The starting design is a 122-residue nanobody directed at a bacterial type 2 mannose-6-phosphate isomerase. It sits with its CDR2 loop along the target's strands, while CDR1 and CDR3 make smaller contacts nearby.

Target sequence: MPKIENKPWGTFENILDETYCKVKRIIIKPGERPSYQYHYKRSEHWIIVSGSAKVTLEGEEKEFSVGDYIYIPLKAKHRVENIGKNDLIFIEIQTGQYFGEDDIVRVSNDYV

Starting nanobody: EVQLQASGGGFVQPGGSLRLSCAASGSISSLNAVGWFRQAPGKEREFVSAITIIGAVWSYYADSVKGRFTISRDNSKNTVYLQMNSLRAEDTATYYCAPVDYLTAEYSDNYWGQGTQVTVSS

The two are predicted to dock like this:
């Protein structure tokens, strides 16, 4: 059964959790952003399905909307921020060698 | 199986410009990202710049070339470019391009092919 995880910035749900990939639905509340982070053993592929996002990747910022595809390479520092007035929803596909949360290195975090 | 071939090198005076090309033998869109590397005689190969091929365009640069070099791509031509401006003697090297899995780390296990020589001298 899918499990929704509540966070200060919104929620995520594990949709698929297999050895060959992990898939999450991520929902971010207006004005919120998860940690600025990277991971050694996985890449991520994001499709924006609702709302407006600002994505930071290795210090470069760009804005995205529904249908946009963002590739997050291994070890790339990244963060997404909801810049709209409604929830930001995106699908995250994880690929690589390992998908454990202990591979995440957080550079900065708004929520302590 | 996509092979990458660097070209466009040459001789240039300090302060000059060159544009390198990295042409793919097939569809470049089968690659996640492409990086430029360089190696001077007697030195280790070092990372120069990388660009994502899939998804949104992201570019990354080694500190030594930020503000002087610009990486770009034209997927319809299966080519990545490196525009090198304000060249210095320290930029003299053989330049290589290769597929990469990440934007910031050196890449040690690839077939590099023939590079293209860039020589910056007065």
């Amino acid at each position: 059964m899918p499990k929704i995880e509540n966070k200060p910035w919104g929620t995520f749900e594990n949709i698929l959790d297999e050895t060959y990939c992990k898939v999450k639905r991520i929902i971010i509340k207006p004005g919120e952003r998860p940690s600025y982070q990277y991971h050694y053993k996985r890449s991520e592929h994001w499709i924006i399905v609702s709302g407006s996002a600002k994505v930071t990747l290795e210090g470069e910022e760009k804005e995205f909307s529904v249908g946009d595809y963002i590739y997050i390479p291994l070890k790339a520092k990244h963060r997404v921020e909801n810049i709209g007035k409604n929830d930001l929803i995106f699908i995250e596909i994880q690929t690589g060698q390992y998908f454990g949360e202990d591979d995440i290195v957080r550079v900065s975090n708004d929520y302590v | 199986e996509v092979q990458l071939q660097a070209s466009g090198g040459g001789f240039v005076q300090p302060g000059g410009s060159l544009r390198l090309s990295c042409a793919a033998s097939g569809s470049i869109s089968s690659l996640n990202a492409v990086g430029w590397f360089r190696q001077a005689p007697g030195k280790e190969r070092e990372f120069v710049s990388a660009i994502t091929i899939i998804g949104a365009v992201w570019s990354y640069y080694a500190d030594s070339v930020k503000g002087r070099f610009t990486i770009s791509r034209d997927n319809s031509k299966n080519t990545v470019y490196l525009q090198m401006n304000s060249l210095r003697a320290e930029d003299t090297a053989t330049y290589y391009c290769a597929p990469v899995d990440y934007l910031t780390a050196e890449y040690s296990d690839n077939y590099w092919g023939q590079g293209t020589q860039v020589t910056v001298s007065s």

Residues are numbered sequentially along each chain, without an antibody numbering scheme. However plausible they seem, the structures and binding effects described here are computed and have not been measured.

In CDR2, W58 lies against target V55, L57, E60, K62, F64 and I70. Binder A56 touches target F64 and forms a backbone-to-backbone hydrogen bond with Y69, and the backbone of binder V57 bonds to target K62. The nanobody's N32, T52 and I54 gather around target Y71, with I54 also reaching Y69. From CDR3, the D101 backbone bonds to target Y71, while Y102 and L103 rest on target L74 and P73, respectively. This design is the first parent sequence, and a variant replaces the parent only by ranking higher.

The first variant, S to T at position 59 in CDR2, ranks about level with the parent sequence. Both side chains only graze target E60, so the added methyl group seems to have little to act on. Binder Y102 loses its contact with target L74 at no evident cost. The substitution is not kept.

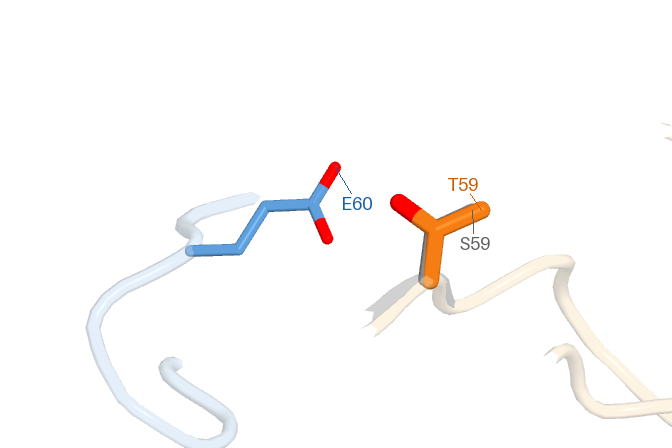
S to T at position 59 beside target E60, with the old side chain in gray, the new one in orange and target residues in blue. Throughout, dashed lines are the polar contacts of just the one model drawn; the text follows the consensus of the predictions, so the two can differ.

Combining G to S at position 55 with Y to R at position 102 leaves predicted binding about the same. The glycine hardly meets target Y69, whereas the serine lies against Y69, I70 and Y71 and hydrogen-bonds to the Y71 backbone. The arginine gives up the tyrosine's contact with target L74. The pose shifts: binder Y60 reaches target A76, but T52 leaves Y71 and A56 loses its backbone bond. Gains and losses may cancel, and neither substitution is retained.

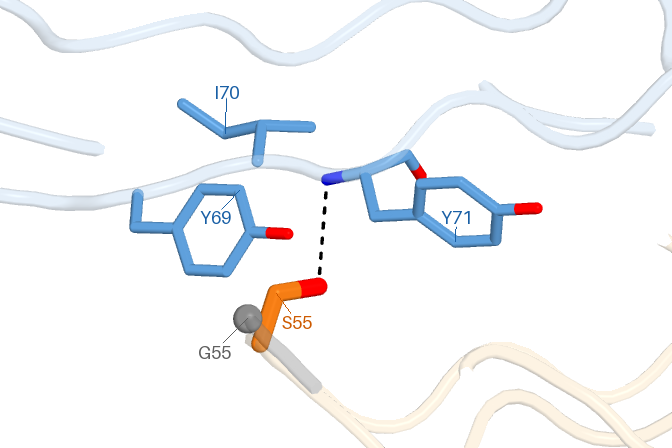
G to S at position 55, with target Y69, I70 and Y71.

With G to L at position 55, the nanobody is predicted to bind far worse, and no reliable pose emerges. Since serine can be accommodated here, a reasonable inference is that the space beside target Y69 admits only a small residue.

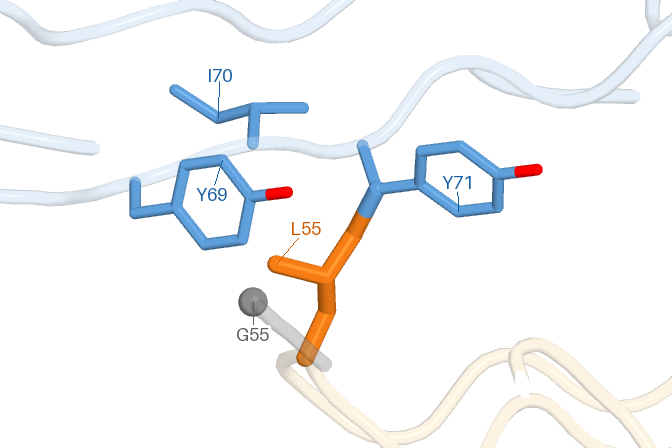
G to L at position 55, with target Y69, I70 and Y71.

N to W at position 32 in CDR1 is strongly disfavored by the calculation. The asparagine rests on target Y71, but the variant cannot be placed with confidence. An indole may be too large for a spot already shared with binder T52 and I54.

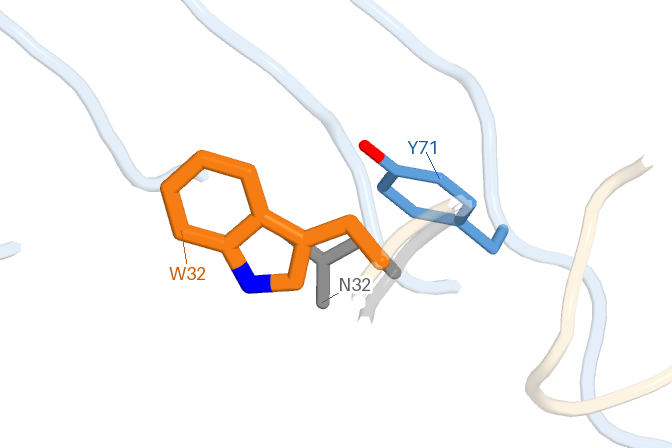
N to W at position 32 near target Y71, with the variant laid onto the parent's pose.

A variant carrying A to I at position 56 and W to I at position 58 ranks far lower. It has no dependable pose. Isoleucine adds bulk where alanine sits close to target F64, and it cannot cover the broad patch beneath the tryptophan. Either substitution could be responsible.

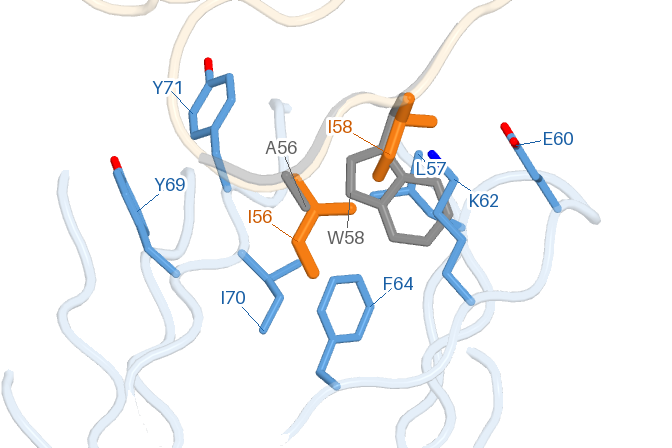
A to I at position 56 and W to I at position 58, laid onto the parent's pose, with target L57, E60, K62, F64, Y69, I70 and Y71.

A to V at position 56 is neither favored nor disfavored by the calculation. Valine preserves both the contact with target F64 and the backbone bond to Y69, while the pose adjusts and binder Y60 meets target P73. Modest branching therefore appears tolerable, which casts some suspicion on the loss of tryptophan in the preceding variant. The parent keeps its alanine.

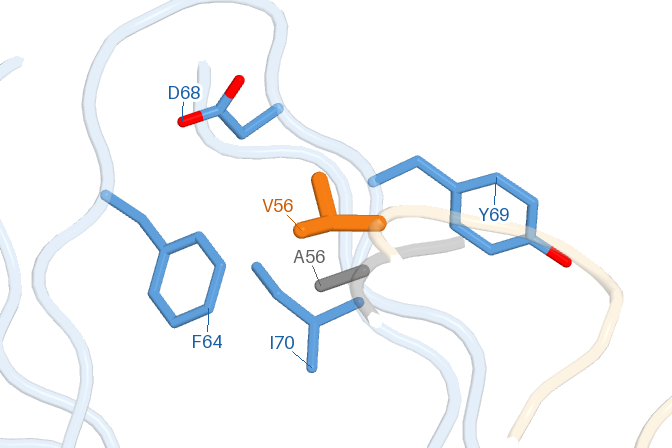
A to V at position 56, with target F64, D68, Y69 and I70.

The pair W to F at position 58 and E to D at position 106 is predicted to bind better. Phenylalanine covers the same target patch as tryptophan except for I70, offering a flat nonpolar face to V55, L57, F64 and, presumably, the aliphatic parts of E60 and K62. In CDR3, the aspartate brushes target K75, where the glutamate has no lasting contact. The nanobody resettles, with T52 moving from target Y71 to P73 and the S59 backbone bonding to target E60. A closer fit of the smaller ring and a charge attraction could both contribute, but their shares cannot be separated. This variant becomes the parent sequence.

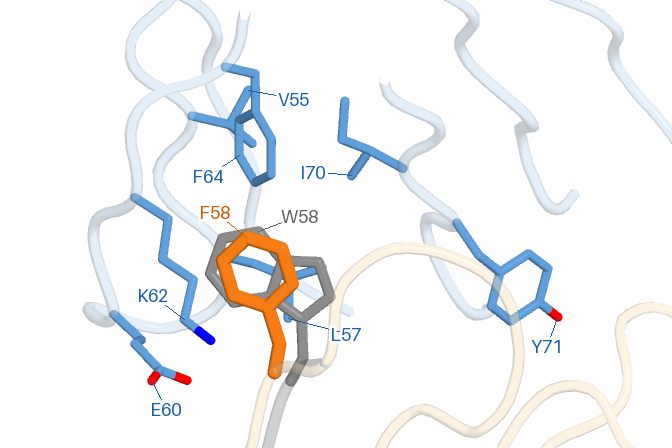
W to F at position 58, with target V55, L57, E60, K62, F64, I70 and Y71.

Substituting I to L at position 54 together with F to D at position 58 gives what is expected to be a much weaker binder, with no trustworthy pose. The aspartate is the likelier cause, since it puts a negative charge on a largely nonpolar patch bordered by target E60. The leucine's altered shape against target Y69 and Y71 may matter too.

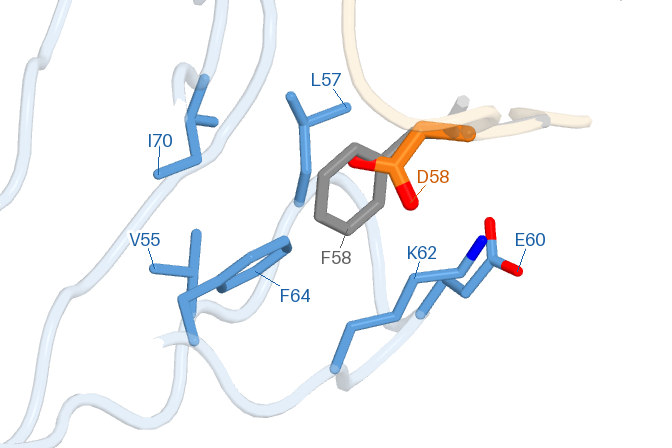
F to D at position 58, laid onto the parent's pose, with target V55, L57, E60, K62, F64 and I70.

L to Y at position 103 in CDR3 makes little difference to the ranking. In the current parent the leucine only skims target L74. The tyrosine lies against target K75, and binder Y60 gains a contact with target P73, yet these additions bring no predicted advantage and the leucine stays.

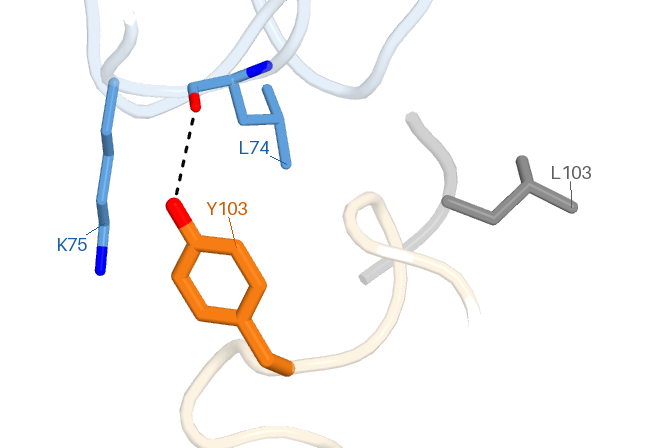
L to Y at position 103 near target L74 and K75, with the parent laid onto the variant's pose.

The variant with I to K at position 54 is predicted to bind worse. Isoleucine contacts both target Y69 and Y71, while lysine keeps only Y69. A compact hydrophobic group probably bridges the two rings better than a flexible, charged chain.

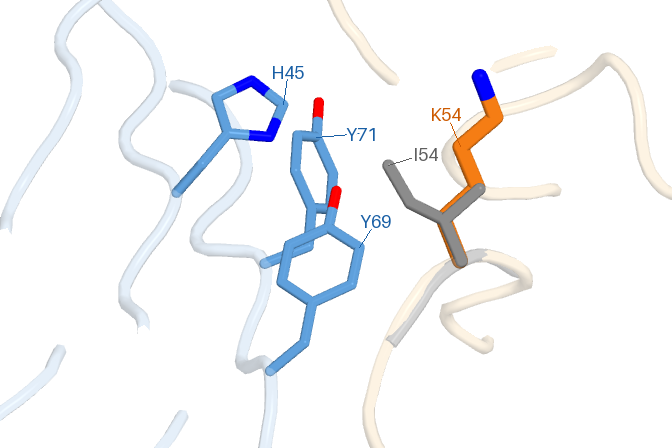
I to K at position 54, with target H45, Y69 and Y71.

N to F at position 32, accompanied by I to Y at position 54, ranks far below the parent sequence. No convincing pose is found. Both original residues touch target Y71, so two new rings may crowd it. This would agree with the result for tryptophan at position 32, although neither substitution is isolated here.

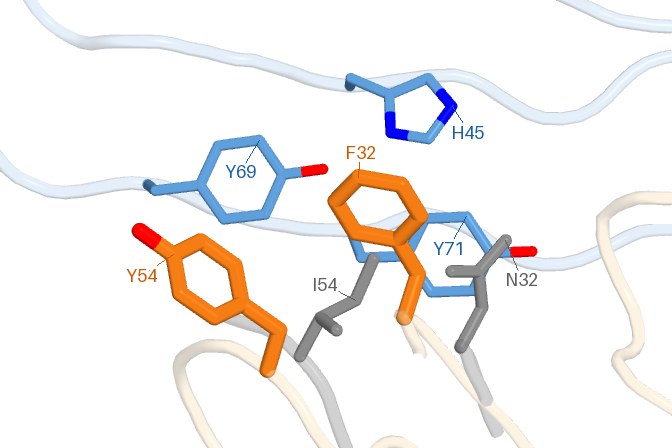
N to F at position 32 and I to Y at position 54, with target H45, Y69 and Y71.

For G to H at position 55, the prediction is much weaker binding, and the placement is again uncertain. Polar histidine fares like nonpolar leucine, which points to size as the limitation beside target Y69.

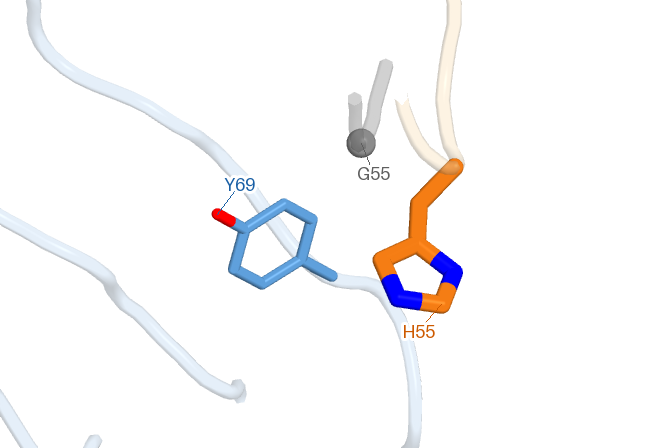
G to H at position 55, with target Y69.

D to T at position 106 is heavily disfavored by the calculation. The light touch on target K75 disappears, binder T52 leaves target P73, and binder D101 meets target L74. These small changes do not explain so large a drop. Negative charge near the lysine, or an influence on the shape of CDR3, may matter more than direct contact.

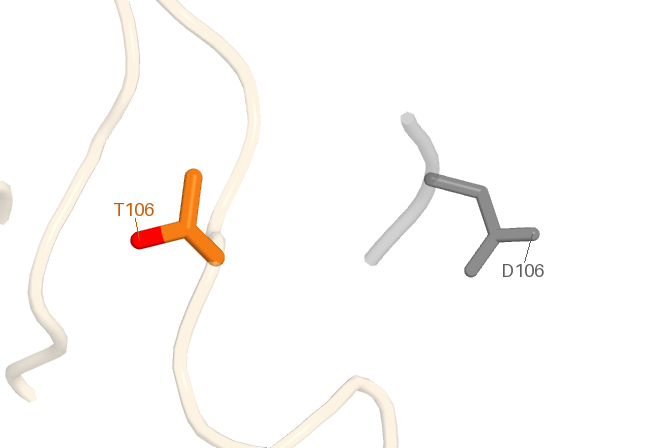
D to T at position 106, with the parent laid onto the variant's pose and no target residue close enough to be drawn.

A variant with I to R at position 54 and V to G at position 100 ranks lower. The arginine makes only glancing contact with target Y69 and Y71, where isoleucine sits firmly. In CDR3, valine lightly touches target P73 and L74, and glycine retains just a trace of the P73 contact. Both sites thus lose some nonpolar packing.

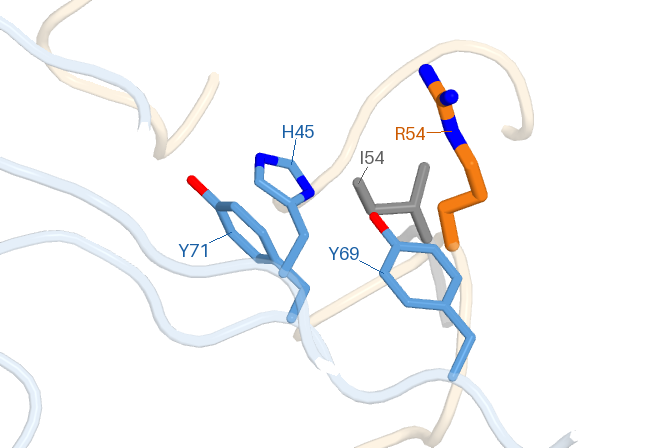
I to R at position 54, with target H45, Y69 and Y71.

On its own, I to R at position 54 is expected to make a far weaker binder. Like lysine, arginine holds target Y69 but loses Y71, and binder T52 also comes away from target P73. This supports a preference for an uncharged residue between the tyrosines. The contacts do not reveal why the penalty is milder alongside glycine at position 100.

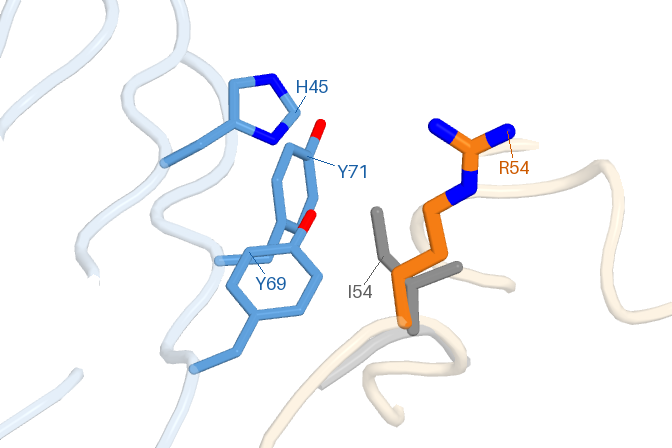
I to R at position 54 as a single substitution, with target H45, Y69 and Y71.

V to L at position 100 is favored by the calculation. Valine only grazes target P73 and L74, whereas leucine settles against P73. Its extra reach plausibly gives a useful hydrophobic contact with the proline ring, although the glycine result cautions against a simple rule of size. The substitution is carried forward.

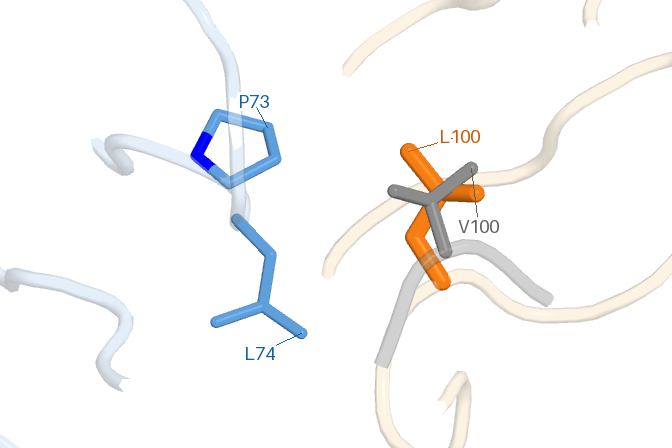
V to L at position 100, with target P73 and L74.

This last variant is the best overall. It carries W to F at position 58, V to L at position 100 and E to D at position 106, and it ranks far higher than the starting design, with a confidently predicted interface.

Final nanobody: EVQLQASGGGFVQPGGSLRLSCAASGSISSLNAVGWFRQAPGKEREFVSAITIIGAVFSYYADSVKGRFTISRDNSKNTVYLQMNSLRAEDTATYYCAPLDYLTADYSDNYWGQGTQVTVSS

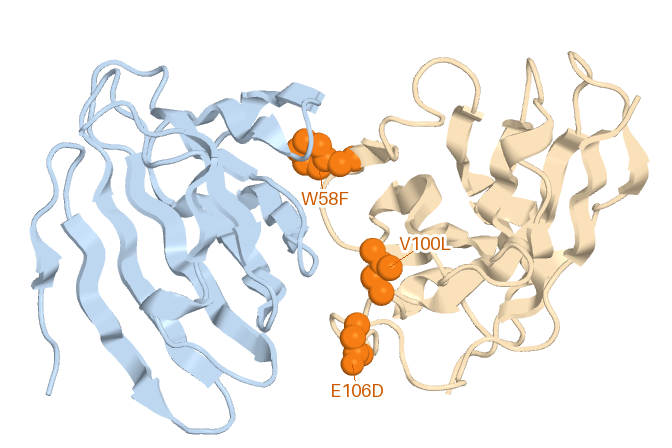
The final complex, with the target in pale blue, the nanobody in pale orange and the side chains that differ from the start as orange spheres.

Against this target, the predictions favor an interface carried by CDR2. Binder position 58 suits an aromatic ring over target V55, L57 and F64, with phenylalanine in the best design. Position 54 suits isoleucine across target Y69 and Y71, and positions 55 and 56 suit small residues. The backbones of binder A56, V57 and S59 bond to target Y69, K62 and E60, respectively, while framework Y60 rests on target L57 and E58. In CDR1, the compact N32 and A33 lie against target Y71.

At the neighboring target loop, the calculations favor leucine at binder position 100, joining T52 on target P73, and aspartate at position 106. Binder A105 and Y107 hydrogen-bond to target K75, and A105 also touches target Y40. The substitutions tried at binder positions 59, 102 and 103 offer no evident gain. The predictions argue against bulk at positions 32 and 55, positive charge at 54 and threonine at 106, and, on the evidence of paired substitutions only, against giving up the ring at 58.